User: A leucine sits in a helix beside a glycine-containing loop on the target, a histidine kinase from Planctomycetia, possibly just one domain of it. I have an 87-residue minibinder for that site.

Target: MNDVSQPAADATNSDTAAAVWFFSGDLLFASRIRSAAERAGVPFALLGRWPDDAPSLPRWIIVDLSTRAGAAAEIRRLASETFPTAQTIAYGPHVQAQRLSQARQAGYDKVLTRGQFDAALPDIFTAADG

Starting binder: HLTAEEIARDVKRILELFGIFNEEAKEEAVSILLNMLKRYAREKGISLGEAARELKEIFKEIGVPEDDREFLKGMLKSLVKEEEENQ

A model of the two together, with the target as the first chain:
């Protein structure tokens, strides 16, 4: 049987090369982060766990402490070992001070309240702002 | 009827799919969880919100690790909210 269409695309572009890795179960908030990444022109991946294969090099690794606090320390350790140039960001509800403190102790580059992260979101992925 | 073994299998599949760099995989995982939620609610004759709370306890009883339960709880909360907004 003939193939009516054959992909001519370079294999390095066959998957979306995700620059933003977002570890969260909050599907509604994920849509807002995806929109911010799209406006900045950076590919986005929602993840539930550290992937077995990493087909991209993330520039941002973001962890939602409201849904992934138990994995946050391990994610930070794996990020430092495998993607040391990626910016690591954890955020969570301001009332969960222990989760925020534990993320700081794990060495996340930024630890924000949910409100602080929400306020930063419009500009967080712009290359000039950092 | 939805059994503990079916729930455990579906949870394992959902978690596997959320480690794959593929948007269709995420869509499949969300669909599996939404189907579980709706089926459980229908079989028990309870609301989606009540079903989500009961499923969270079942995940604990069948041995789903705590951090995975937090992840699934977040997704269930999102799905309940989306379904209520579509009513």

How does it sit?

Expert: That leucine is target Leu27, and binder Val30, Met75, Ser78 and Leu79 gather around it. Binder Phe18 and Phe21 lie along the target strand containing Leu46 and Leu47. All structures and outcomes here come from computation, with no binding measured experimentally.

User: Taking the start as the working design, what does Glu23Asn do in the binder's second helix?

Expert: It is predicted to be neutral. The salt bridge to target Arg34 disappears and asparagine finds no lasting partner, so that charge pair seems dispensable. The working design stays.

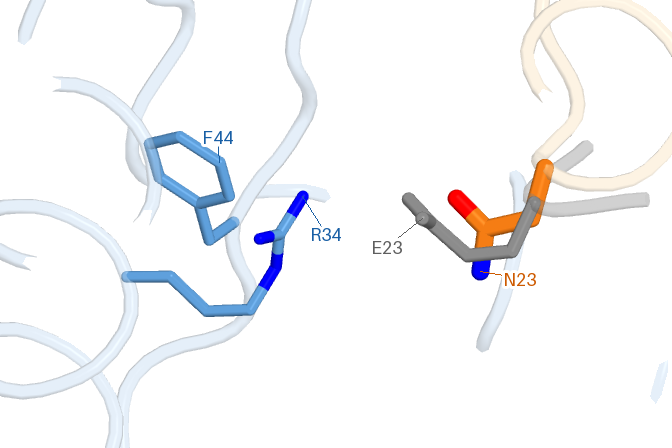
Glu23Asn near target Arg34 and Phe44, with the old side chain gray, the new one orange and target residues blue. Throughout, dashed lines are the polar contacts of just the one model drawn; only those that persist from model to model count as bonds in the text.

User: And Ser78Thr, in the fourth helix?

Expert: This is predicted to be strongly deleterious. Serine hydrogen-bonds to the backbone of target Leu27 and Leu28. Threonine touches both but loses those bonds, perhaps because its extra methyl displaces the hydroxyl. Binder Lys81 also leaves Leu28.

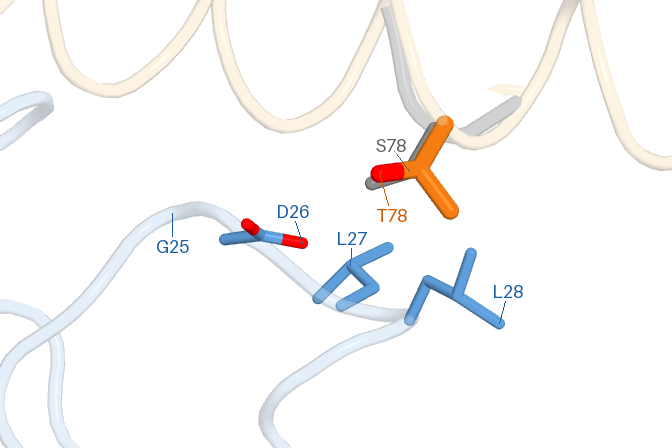
Ser78Thr beside target Leu27 and Leu28.

User: What about Glu16Trp and Phe18Trp in the first helix, with Glu70Leu in the fourth?

Expert: Together they are predicted to be highly deleterious. Trp16 gains a backbone hydrogen bond to target Arg49, but Trp18 loses the one to target Gly48, and Leu70 gives up a salt bridge to target Arg99. The cost cannot be assigned to one substitution.

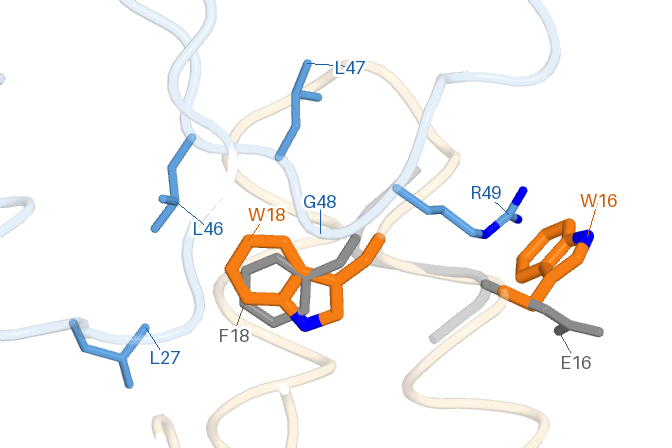
Phe18Trp and Glu16Trp near target Leu27 and Leu46 through Arg49.

User: Phe18Asn, Asp68Tyr and Glu70Tyr?

Expert: The prediction is strongly deleterious, with no reliable placement of the binder. This removes an aromatic contact with target Leu46 and the acids paired with target Arg68 and Arg99, any of which might contribute.

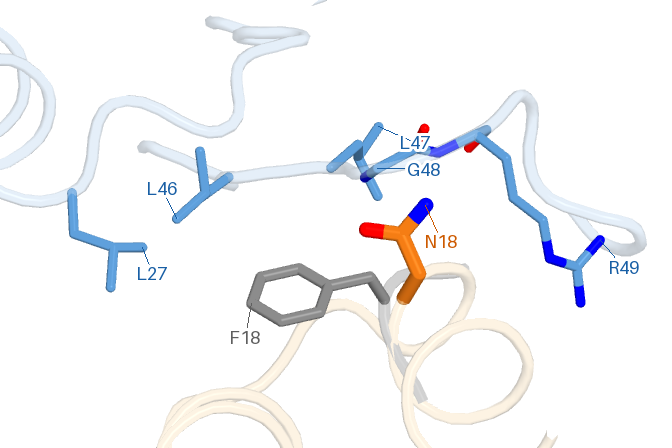
Phe18Asn laid onto the earlier pose, near target Leu46 and Gly48.

User: How does Glu70Leu fare alone?

Expert: It is predicted to be neutral and is not kept. Leucine exchanges the bridge to target Arg99 for contact with target Ser66, while still touching Thr67. That points toward the tryptophans as the trouble in the earlier combination.

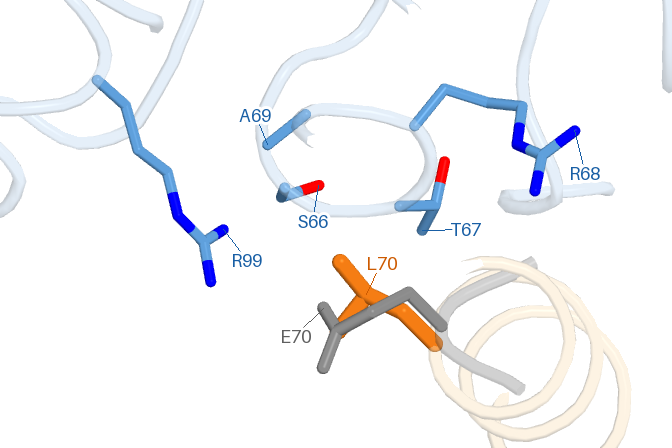
Glu70Leu near target Ser66, Thr67 and Arg99.

User: And Asp67Ala, in the same helix?

Expert: A neutral result is predicted, leaving the working design unchanged. Binder positions 67 and 68 lose their salt bridges to target Arg68, but alanine keeps the backbone hydrogen bond to it. New contacts, including one from binder Glu70 to the backbone of target Ala69, may compensate.

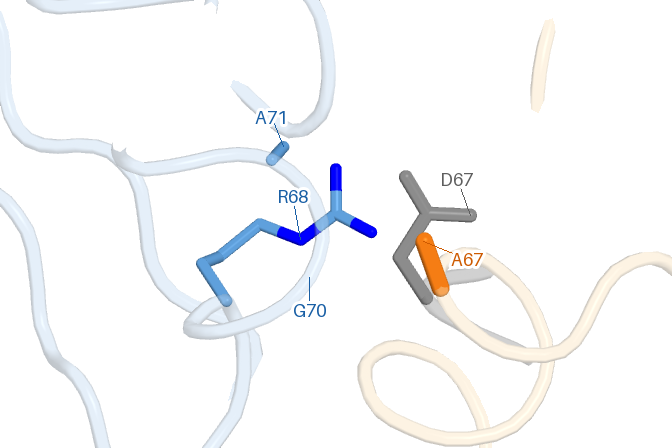
Asp67Ala beside target Arg68, Gly70 and Ala71.

User: What happens with Glu16Asn, Glu23Asp and Met75Glu?

Expert: This candidate is predicted to be severely deleterious, and its docking is uncertain. Met75 lies against target Gly25 and Leu27, where a charge would plausibly be costly, though that substitution is not isolated.

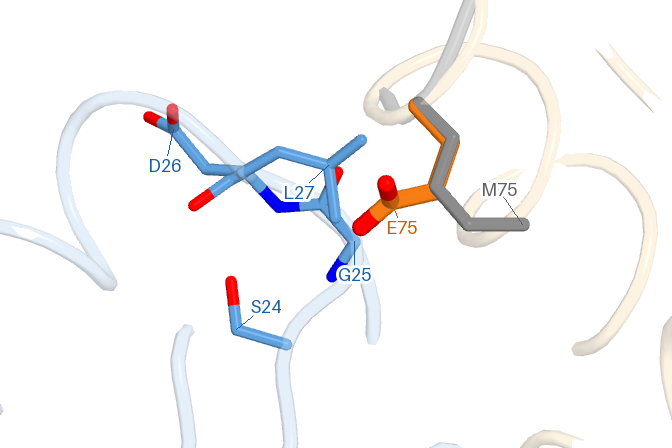
Met75Glu laid onto the earlier pose, near target Gly25 and Leu27.

User: Phe18Ser, Glu23Asn and, in the loop between them, Phe21Val?

Expert: The set is predicted to be beneficial and becomes the working design. Ser18 keeps the backbone hydrogen bond to target Gly48. Val21 retains target Leu47 and Pro51 from phenylalanine's broader footprint, and Asn23 now hydrogen-bonds to target Asp15. Smaller side chains may seat more easily here, but asparagine alone is neutral and the other two are not separated.

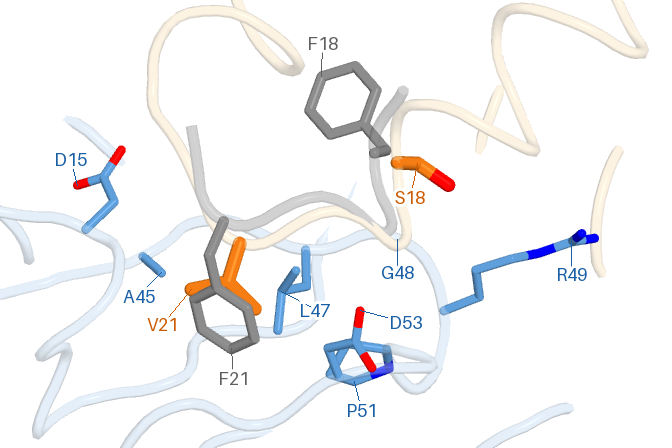
Phe21Val and Phe18Ser near target Leu47, Gly48 and Pro51.

User: From that design, what does Ser78Val do?

Expert: It is predicted to be strongly deleterious, leaving no dependable pose. Valine branches like threonine and has no hydroxyl to offer the backbone of target Leu27.

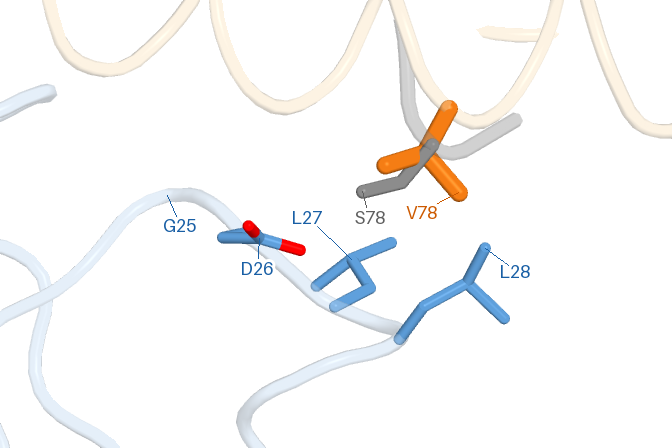
Ser78Val beside target Asp26, Leu27 and Leu28.

User: And Ser78Asp?

Expert: Aspartate is also predicted to be highly deleterious. The binder docks differently, and position 78 loses stable contact with the target. Taken together, these substitutions suggest that the spot suits a small, unbranched, uncharged hydroxyl group.

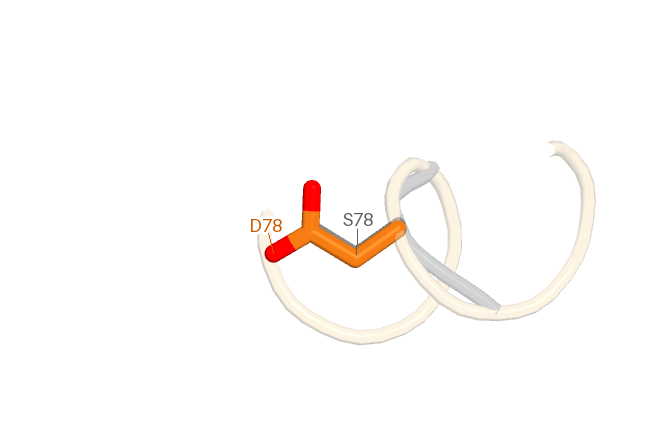
Ser78Asp, with the old binder laid onto the new pose and no target residue close enough to draw.

User: What about Asp67Tyr?

Expert: This one is predicted to be neutral and is not adopted. Tyrosine preserves the backbone hydrogen bond to target Arg68 and contact with target Gly70, although binder Asp68 loses its salt bridge. With alanine also tolerated, position 67 probably contributes mainly through its backbone.

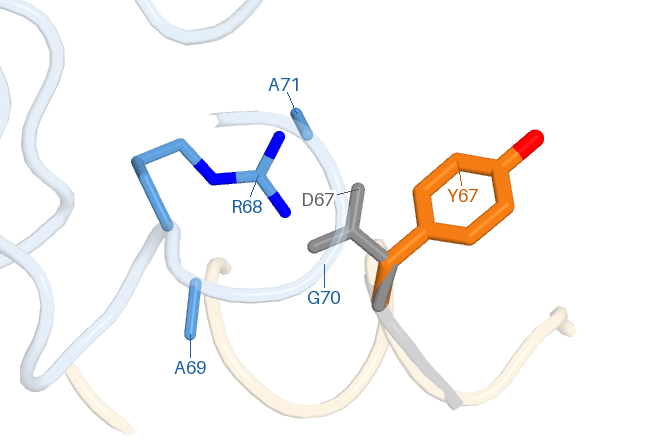
Asp67Tyr beside target Arg68 and Gly70.

User: Ser18Phe, Val21Pro and Asn23Gln?

Expert: Their combined effect is predicted to be strongly deleterious. Phe18 regains target Leu46 but lacks the hydrogen bond to Gly48. Pro21 trades target Leu47 and Pro51 for Pro55, and Gln23 loses the bonds to target Asp15.

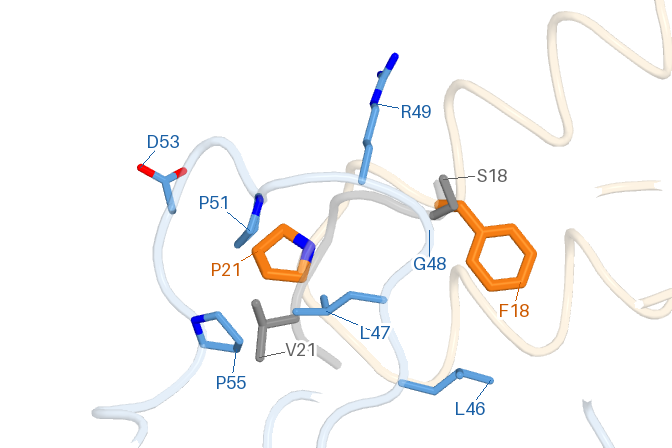
Val21Pro and Ser18Phe near target Leu47, Gly48 and Pro55.

User: How about Ile20Leu in the loop, with Lys26Pro and Glu70Arg?

Expert: These are predicted to be severely deleterious, and no trustworthy complex emerges. Proline could disrupt the second helix where it meets target Leu46, while arginine could repel target Arg99. Neither explanation is tested separately.

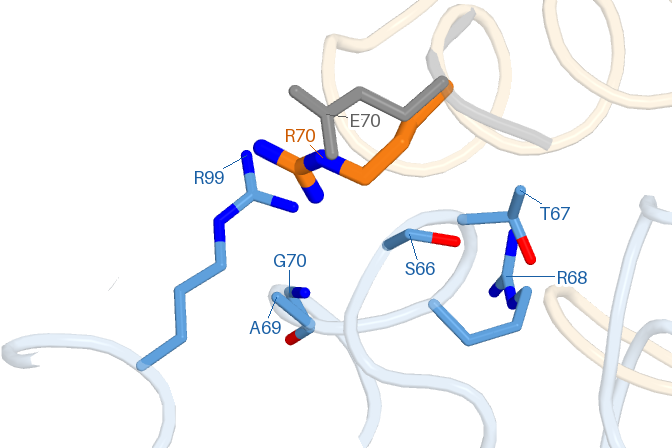
Glu70Arg laid onto the earlier pose, near target Arg68 and Arg99.

User: And Ser18Phe, Ile20Lys and Val21Pro?

Expert: The trio is predicted to be highly deleterious. Phe18 keeps the bond to target Gly48 this time, and position 20 still only grazes target Leu47. Pro21 merely brushes Leu47 and Pro51, making lost loop packing a suspect, although Phe18 accompanies proline in both candidates.

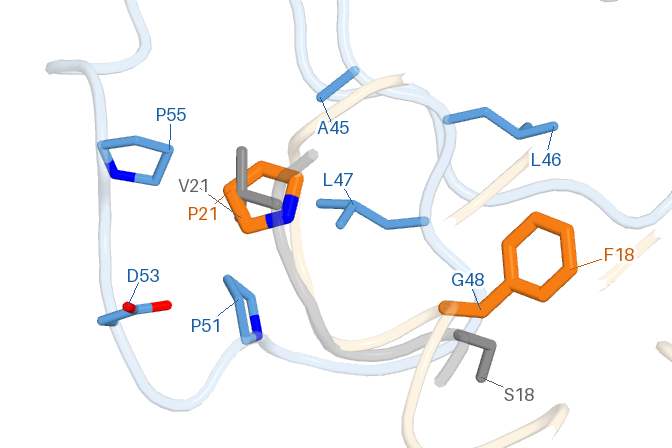
Val21Pro and Ser18Phe near target Leu46, Leu47 and Pro51.

User: What do Gly19Asn, Met75Tyr and Ser78Val do?

Expert: They are predicted to be strongly deleterious, with the binder's position unresolved. Ser78Val does this by itself, so little can be learned about the other two.

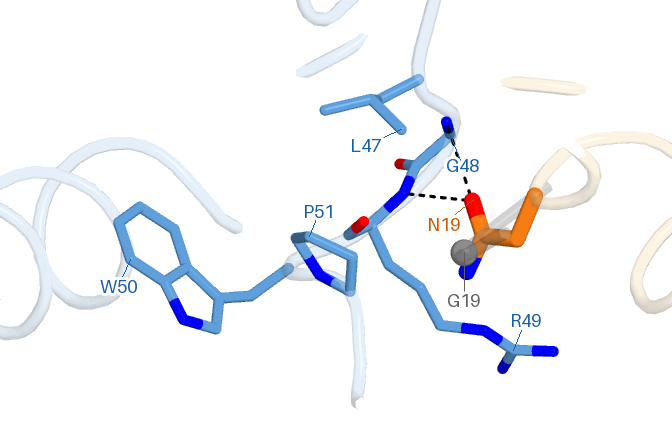
Gly19Asn near target Leu47, Arg49 and Pro51.

User: Gly19Pro, Val30Ser and Glu70Asp?

Expert: A large deleterious effect is predicted. The binder shifts as Pro19 meets target Leu47 and Pro55, and Ser18 loses its bond to target Gly48. Ser30 scarcely reaches target Leu27, and the shorter Asp70 misses target Arg99. New contacts from binder Ile20 to target Leu46 apparently fail to compensate.

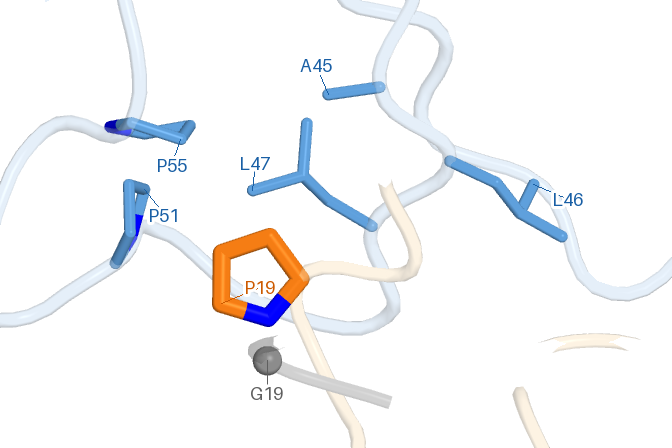
Gly19Pro near target Leu47 and Pro55, with the old binder laid onto the new pose.

User: What about Phe71Tyr, in the fourth helix?

Expert: It is predicted to be severely deleterious, with no convincing binding mode. Phenylalanine nestles among target Ser24, Gly25, Gly48 and Arg68, while its backbone hydrogen-bonds to Thr67. That niche probably has no room or partner for an added hydroxyl.

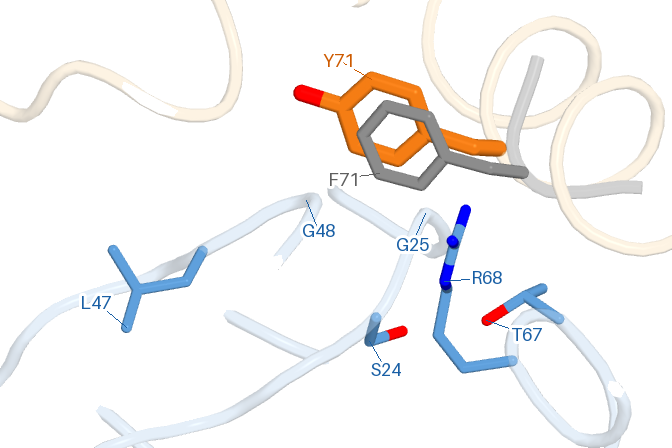
Phe71Tyr among target Ser24, Gly25, Gly48 and Arg68.

User: Leu15Tyr, Val21Lys and Phe71Thr?

Expert: This combination is predicted to be strongly deleterious. The binder adopts another pose, with Tyr15 against target Thr67 and neither Lys21 nor Thr71 holding a contact. Replacing two nonpolar contacts with polar side chains is a plausible cause.

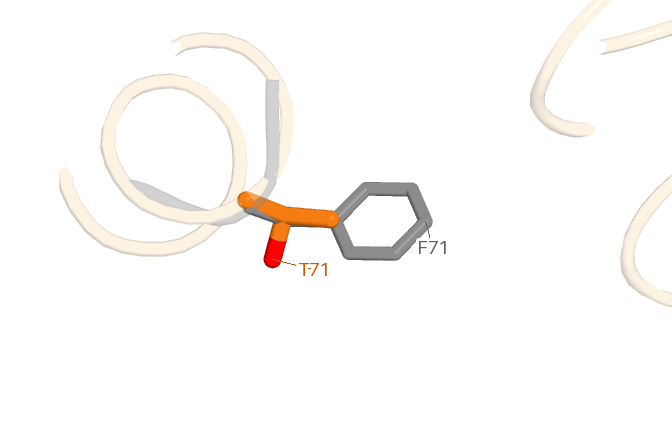
Phe71Thr, with the old binder laid onto the new pose and no target residue close enough to draw.

User: And Lys26Met, in the second helix?

Expert: Methionine is predicted to be beneficial and joins the working design. Lysine touches target Leu46 but brings its positive charge close to target Arg34. Methionine removes that likely repulsion and packs against both Leu46 and Leu47. Binder Val21 also reaches target Trp21, while Asn23 loosens its hold on target Asp15 and bonds to the backbone of Phe44.

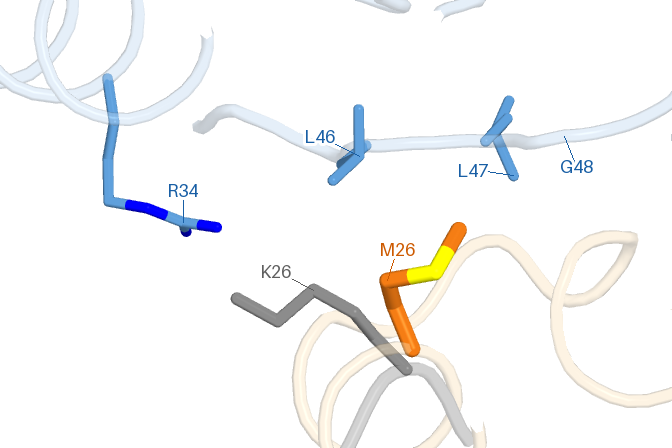
Lys26Met near target Arg34, Leu46 and Leu47.

User: Which design comes out best overall?

Expert: The one carrying Phe18Ser, Phe21Val, Glu23Asn and Lys26Met. It is predicted to be far better than the start, with a confidently modelled interface.

Final binder: HLTAEEIARDVKRILELSGIVNNEAMEEAVSILLNMLKRYAREKGISLGEAARELKEIFKEIGVPEDDREFLKGMLKSLVKEEEENQ

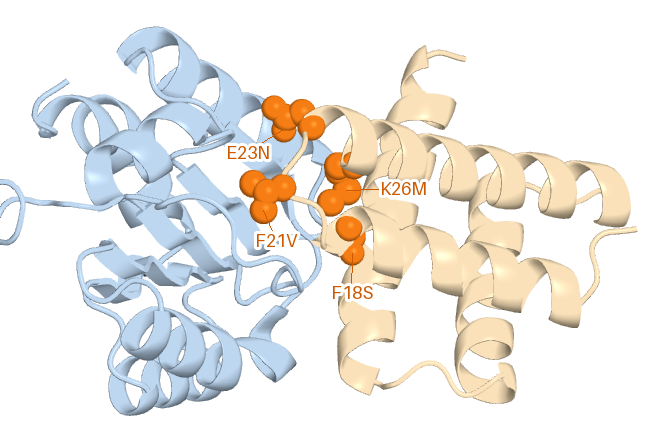
The final complex, with the target pale blue, the binder pale orange and the changed side chains as orange spheres.

User: So what does this target want from a binder?

Expert: The predictions favor phenylalanine at binder position 71, between target Gly25 and Gly48, and serine at 78, bonded to the backbone of target Leu27. Nonpolar Val30, Met75 and Leu79 surround that leucine, though their roles are not tested individually.

Along target Leu46 and Leu47, they favor uncharged, flexible methionine at binder position 26. Ser18, Val21 and Asn23 are favored as a set, providing a backbone bond to target Gly48, compact nonpolar packing and hydrogen bonds to target Arg34 and Phe44. The salt bridges from binder positions 23, 67 and 70 each appear dispensable.

They argue against branching or negative charge at 78, tyrosine at 71 and positive charge at 26. Prolines at 19, 21 and 26 also warrant caution, though that evidence comes only from combined substitutions.